Designing a nanobody against a plant glutathione transferase

The site on this glutathione transferase from the Asteraceae poses a mixed chemical problem: its helices display aromatic and aliphatic side chains, which favor burial, alongside charged ones, which need water or a polar partner. The structures and binding outcomes described here are all computed, and none comes from an experiment.

Target sequence: MPNDAYEKAQARFWVKFIAEKCHRAIFKVISSHGEEQAVAEAHEQLQFLENELNVRGNKFFGGDNIGLVDICAGYTVFWAGAAEEAIGTEVVVTKDKFPKIREWCDNCINCQVVKDGLPPRESLVAYYKGWFGKP

Starting nanobody: QVQLVESGGGLVQPGGSLRLSCAASRSILFYKELGWYRQAPGKERESVASHLYNVLPEYADSVKGRFTISRDNAKNTVYLQMNSLKPEDTAVYYCTTEPFFGEERSWGQGTQVTVSS

Co-folded model of the target and the binder:
């Protein structure tokens, strides 16, 4: 009972953190074409998530099964990677700085429930070149 | 700027059904949220149904159990199946998209649904 309520509250917190804090910070990196201050701010937010994943030590956020936190993160990172490729940077979520986030998101996007909603990566890159690219 | 074109509205009696369609000019997989809003006379536009993160359907309390959002990715089309329609469902229904990054939400022109005997 108390552990279930605690884990539900944790899931709500981290979904909100990813969807708002991480997403906003990553968007600033994308829209500024990798400006140093924007990258530093994004790294600060991602470090909180990296630390939490290290403490938990699970394949997925809550254990052996994919959940809402994982789905939110997987989509966010997949889209971020495509957008960064479109602008010619890959500085936000890298294996060098955030190995747990990278491994975790790779695990998430390989789950069928996530894969069914993913566009072809190259198509998404082309879309973002049109939106954020410079001639 | 994806172009969104709604169709399928019309006049229907209470208890009836309608299926709305929204054809998008681009792959609907590109968007964080795809959905339907409606605006009744004298009221603000309100969310009716959505696919969040392309996997999580959500519905307004007033339509749960009666409306179903669905999609055909190959046709870049989003659907709203509306069953057990009530007079209070009378509104202009708008298809909408929200991208992951950057821009404002896109809207279709809307399709009128009128539930009246």
């Amino acid at each position: 009972m108390p552990n279930d309520a605690y884990e539900k509250a944790q899931a709500r917190f981290w979904v909100k953190f990813i969807a708002e804090k991480c997403h906003r910070a990553i968007f600033k990196v994308i829209s500024s074409h990798g400006e140093e201050q924007a990258v530093a701010e994004a790294h600060e937010q991602l470090q909180f998530l990296e630390n939490e994943l290290n403490v938990r030590g699970n394949k997925f956020f809550g254990g052996d099964n994919i959940g809402l936190v994982d789905i939110c993160a997987g989509y966010t990172v997949f889209w971020a990677g495509a957008a960064e490729e479109a602008i010619g940077t890959e500085v936000v979520v890298t294996k060098d700085k955030f190995p747990k986030i990278r491994e975790w998101c790779d695990n998430c996007i390989n789950c069928q429930v996530v894969k069914d909603g993913l566009p072809p990566r190259e198509s998404l890159v082309a879309y973002y070149k049109g939106w954020f690219g410079k001639p | 700027q994806v172009q969104l074109v709604e169709s399928g509205g019309g006049l229907v009696q209470p208890g009836g059904s309608l299926r709305l369609s929204c054809a998008a000019s681009r792959s609907i997989l590109f968007y964080k949220e795809l959905g339907w809003y409606r605006q009744a006379p004298g009221k603000e536009r309100e969310s009716v149904a959505s696919h969040l993160y392309n996997v999580l359907p959500e519905y307004a309390d007033s339509v749960k159990g009666r409306f179903t959002i669905s999609r055909d990715n190959a046709k870049n089309t989003v659907y709203l199946q509306m069953n057990s329609l009530k007079p209070e469902d009378t509104a202009v229904y708008y298809c909408t998209t929200e991208p992951f990054f950057g821009e404002e939400r896109s809207w279709g022109q809307g399709t009128q649904v009128t539930v009246s005997s």

Residues are numbered sequentially along each chain, without an antibody numbering scheme. Each variant is made from the running best, initially the starting nanobody, and compared with it.

1. What happens on changing binder Asn54 to Val, in CDR2, where Asn hydrogen-bonds to the backbone of target Gly117? Predicted affinity stays about the same, and the starting design is kept. Val cannot make that bond but rests against target Tyr75, perhaps trading one modest contact for another.

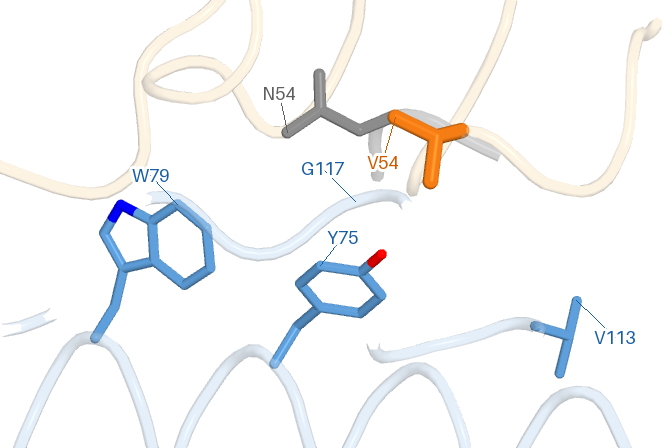
Binder Asn54 to Val near target Tyr75 and Gly117, with the old side chain gray, the new one orange and target residues blue. Throughout, dashed lines are the polar contacts of just the one model drawn; the description keeps to bonds found in a majority of the models.

2. Binder Phe30, in CDR1, lies against target Pro119, Ser123, Leu124 and Tyr127, so what does Phe30 to Arg do? It is predicted to impair binding and is dropped. Arg keeps only the Tyr127 contact, and binder Arg26 and Asn54 lose their partners. A flexible, charged chain probably covers this largely nonpolar patch less well than a ring.

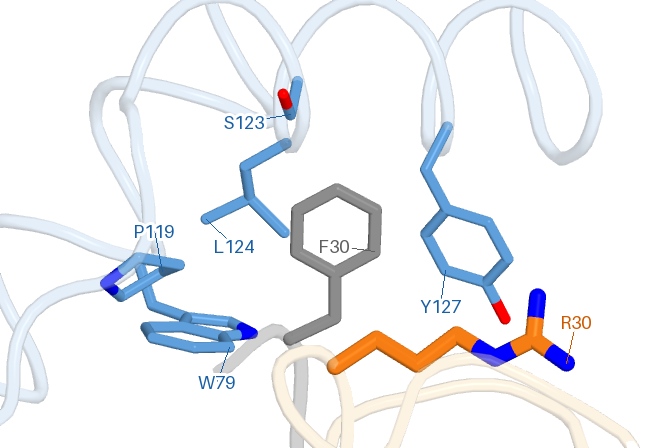
Binder Phe30 to Arg with target Pro119, Ser123, Leu124 and Tyr127.

3. How does Phe100 to Met fare in CDR3, where the binder's ring meets target Tyr75 and Trp79 and its backbone hydrogen-bonds to His23? The prediction hardly moves, so the running best stands. Met touches all three residues, and its backbone bonds to target Tyr128 instead. An aromatic ring appears dispensable here.

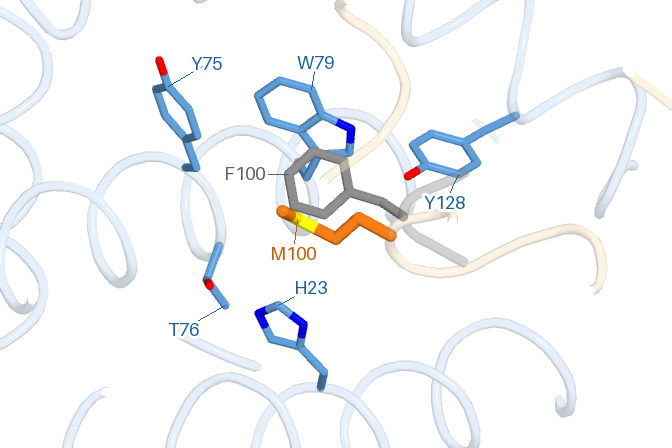
Binder Phe100 to Met with target His23, Tyr75, Trp79 and Tyr128.

4. What follows from Phe100 to Leu with Phe101 to Asn? Binder Phe100 has the contacts just described, while Phe101 fills a pocket of target His23, Ile26, Phe27, Trp79, Ala80, Ala83, Tyr128 and Phe132. Predicted affinity decreases, and neither replacement is kept. The binder shifts, with Leu touching only target Trp79 and Asn only Trp131. Emptying the hydrophobic pocket is a plausible cause, though the two replacements are not separated.

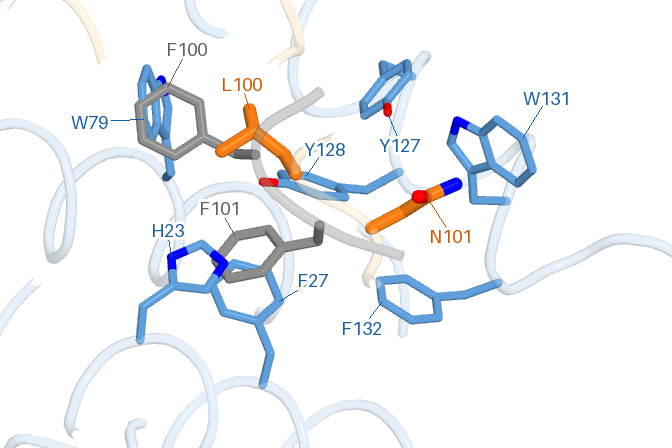
Binder Phe100 to Leu and Phe101 to Asn with target His23, Phe27, Trp79 and Trp131.

5. What about Phe30 to Thr with Phe101 to Leu, replacing the binder's rings on the target's Pro119 patch and in its pocket? The predicted effect is negative, and the pair is discarded. Thr leaves the patch and merely grazes target Trp79, while Leu reaches only His23, Ile26, Phe27 and Tyr128. Either smaller side chain could be responsible, since both cover less surface.

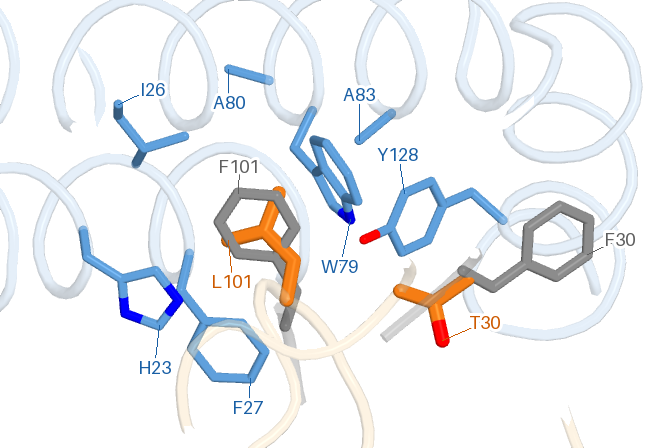
Binder Phe30 to Thr and Phe101 to Leu with target His23, Ile26, Phe27, Trp79 and Tyr128.

6. How do Leu29 to Tyr and Tyr53 to Phe act together? Binder Leu29 touches target Gly117 and Pro119, while binder Tyr53 contacts Cys72 and Tyr75, with a backbone hydrogen bond to the latter. The variant scores below the running best in the prediction and is dropped. Tyr29 keeps only Pro119, and Phe53 keeps its packing but loses the bond. Either loss may contribute.

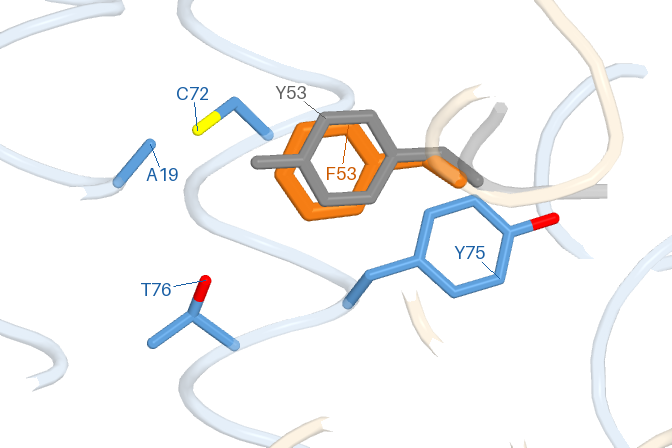
Binder Tyr53 to Phe with target Ala19, Cys72, Tyr75 and Thr76.

7. What does Phe101 to Trp do in the target pocket running from His23 to Phe132? This replacement is predicted to improve binding and gives a new running best. Binder Trp101 keeps all of the packing and adds hydrogen bonds to target His23 and, through its backbone, Tyr128. The larger indole probably fills the pocket more completely while offering a polar NH.

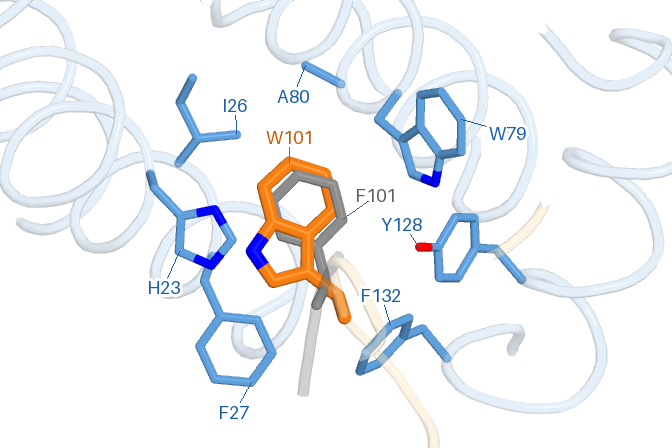
Binder Phe101 to Trp with target His23, Phe27, Trp79, Tyr128 and Phe132.

8. What comes of Tyr53 to Met with Phe100 to Thr? Binder Tyr53 sits on target Cys72 and Tyr75, and binder Phe100 now touches His23, Tyr75, Thr76 and Trp79. Predicted affinity increases, so both are carried forward. Met reaches target Ala19, His23, Cys72 and Trp79, while Thr touches Trp79 and bonds through its backbone to Tyr128. Although Trp101 loses its recent hydrogen bonds, binder Lys32 and Leu52 now engage target Ala19. Removing two rings may let the loops settle against that helix, but the credit cannot be divided.

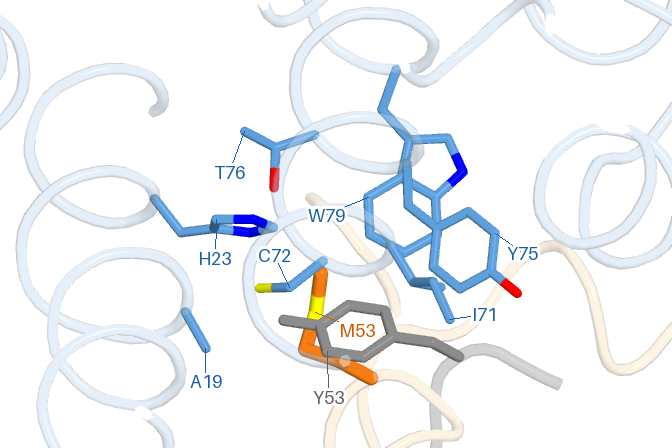
Binder Tyr53 to Met with target Ala19, His23, Cys72, Tyr75 and Trp79.

9. How does CDR3 respond to Pro99 to Arg with Gly102 to Phe? Binder Pro99 only brushes target Tyr127, and Gly102 lightly touches Phe27, Trp131 and Phe132. Predicted affinity decreases sharply, and both are rejected. Phe meets target Tyr128, Trp131 and Phe132, but Arg finds no lasting partner and the binder's contacts with Ala19 disappear. Proline and glycine have unusual backbone preferences, so either may help shape the loop.

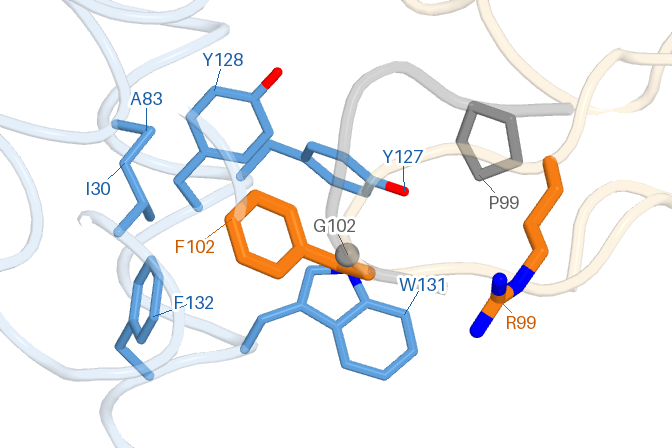
Binder Pro99 to Arg and Gly102 to Phe with target Tyr127, Tyr128, Trp131 and Phe132.

10. What does binder Phe30 to Tyr do against target Pro119, Ser123, Leu124 and Tyr127? Predicted binding is essentially unchanged, and Phe stays. Tyr retains all those contacts except Ser123, suggesting that the ring matters and the hydroxyl adds little.

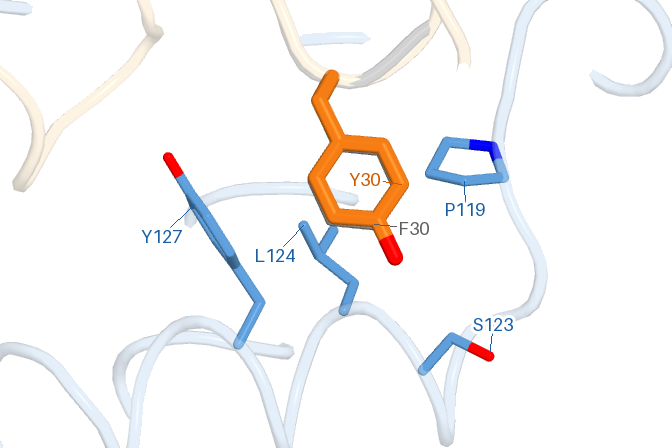
Binder Phe30 to Tyr with target Pro119, Ser123, Leu124 and Tyr127.

11. What is the effect of Leu29 to Lys with Glu58 to Gln? Binder Leu29 now covers target Gly117, Leu118 and Pro119, and binder Glu58, in CDR2, forms salt bridges with Arg12 and Lys16. The predicted effect is strongly negative, so the pair is dropped. No reliable binding arrangement emerges, leaving new contacts unknown. Adding charge at a nonpolar contact or removing it from the salt bridges could each be costly.

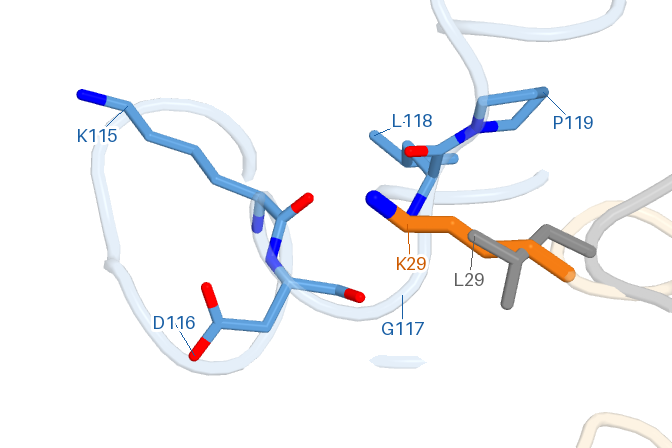
Binder Leu29 to Lys, laid onto the earlier design's pose, with target Gly117, Leu118 and Pro119.

12. What does binder Glu58 to Gln do alone, at its salt bridges with target Arg12 and Lys16? It is predicted to impair binding severely and is not kept. Gln holds no stable target contact, and binder Met53 and Leu56 lose Ala19 and Lys16, respectively. Because Gln is similar in size to Glu, the missing charge is the likely cause. This could account for the previous result without Lys29.

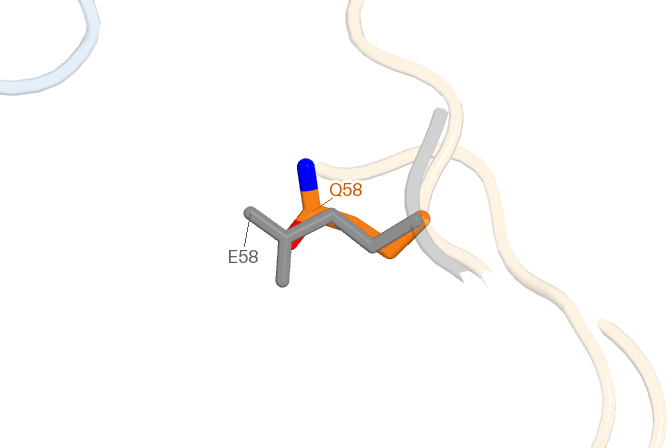
Binder Glu58 to Gln, with the old binder laid onto the new pose.

13. How does Leu56 to Trp with Glu103 to Trp fare? Binder Leu56 rests on target Val15 and Lys16, while binder Glu103 touches Tyr127 and Trp131 and hydrogen-bonds to the former. The variant scores far below the running best in the prediction and is discarded. Trp56 moves to target Gly67, Leu68 and Ile71, Trp103 keeps only Trp131, and the Ala19 contacts vanish. Added bulk at either position may displace the binder.

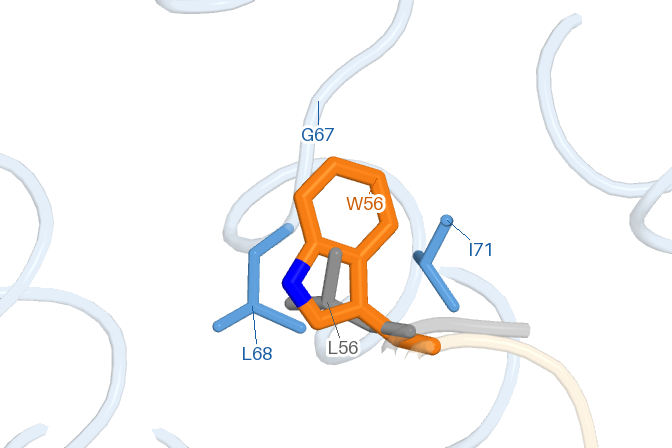
Binder Leu56 to Trp, with the old binder laid onto the new pose, beside target Gly67, Leu68 and Ile71.

14. What results from Phe30 to Tyr with Glu98 to Arg? Binder Phe30 covers the target's Pro119 patch, whereas Glu98, in CDR3, has no persistent partner. The predicted effect is positive, and this variant becomes the running best. Tyr30 sits as in variant 10, and Arg98 forms a salt bridge with target Glu20. Since Tyr30 alone makes little difference, the charge reversal probably supplies the gain.

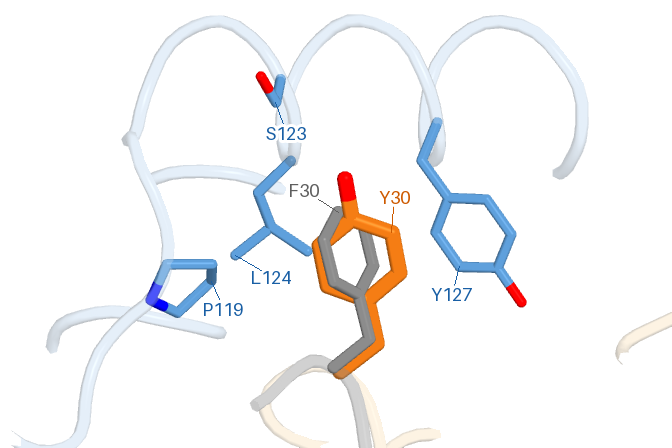
Binder Phe30 to Tyr with target Pro119, Ser123, Leu124 and Tyr127.

15. What happens with Tyr31 to Asp in CDR1, where the binder's ring just skims target Trp79 and Tyr127? Predicted affinity decreases greatly, so Tyr stays. Asp still grazes Trp79, while binder Arg26, Met53 and Thr100 each lose a contact. Such slight direct contacts do not explain the size of the drop; Tyr31 may support the binder's loops.

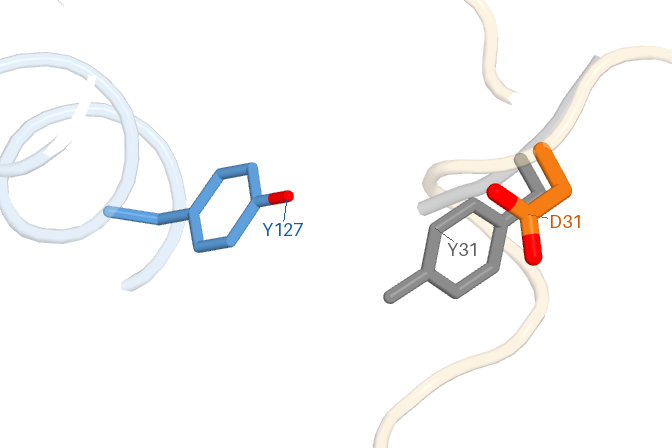
Binder Tyr31 to Asp near target Tyr127.

16. What do Leu56 to Ile and Glu58 to Asn do together? Binder Leu56 now touches target Arg12, Val15 and Lys16, and Glu58 pairs with Arg12 and Lys16. The pair is predicted to impair binding heavily and is dropped. The complex cannot be modelled with confidence. Losing the negative charge fits variant 12, although Ile56 may also contribute.

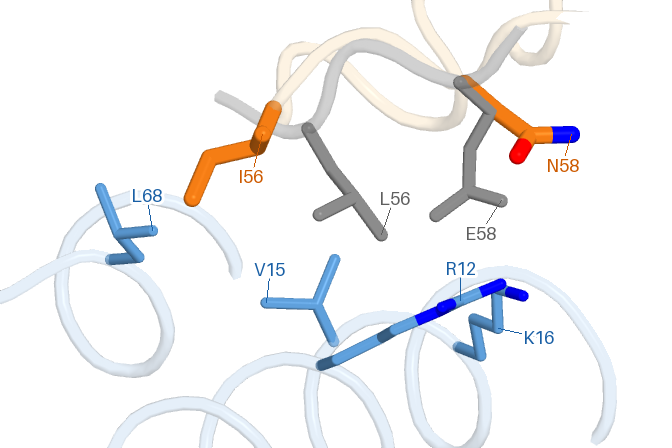
Binder Leu56 to Ile and Glu58 to Asn, laid onto the earlier design's pose, with target Arg12, Val15, Lys16 and Leu68.

The overall best is variant 14, carrying Phe30 to Tyr, Tyr53 to Met, Glu98 to Arg, Phe100 to Thr and Phe101 to Trp. Its interface is modelled confidently, and its predicted binding is far better than that of the starting design.

Final nanobody: QVQLVESGGGLVQPGGSLRLSCAASRSILYYKELGWYRQAPGKERESVASHLMNVLPEYADSVKGRFTISRDNAKNTVYLQMNSLKPEDTAVYYCTTRPTWGEERSWGQGTQVTVSS

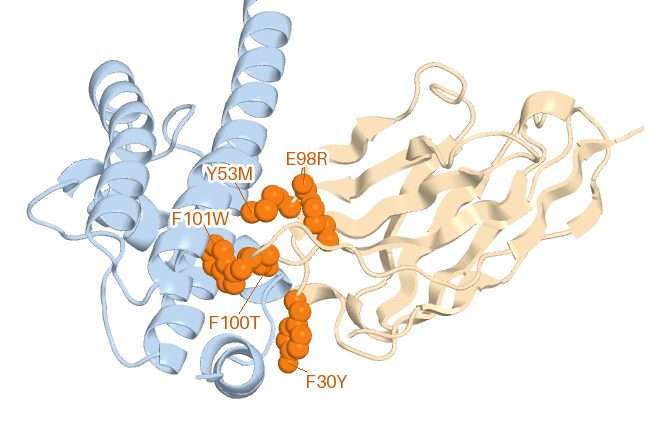
The final complex, with the target pale blue, the binder pale orange and side chains that differ from the start as orange spheres.

For this target, the predictions favor hydrophobic anchors supported by matched charges. Binder position 101 suits a large aromatic, Trp above Phe, in the pocket around target Phe27, Trp79 and Tyr128. Position 30 suits Phe or Tyr against target Pro119, Leu124 and Tyr127. Glu58 supplies a negative charge for target Arg12 and Lys16, and Arg98 a positive one for Glu20. Met53 and Thr100 are favored as a pair near target His23 and Trp79, while position 54 accepts Asn or Val.

The predictions argue against neutralizing binder Glu58, placing Arg at 30 or placing Asp at 31. With less certainty, because these replacements come in pairs, they also discourage shrinking position 101 and favor keeping Leu29, Leu56, Pro99, Gly102 and Glu103.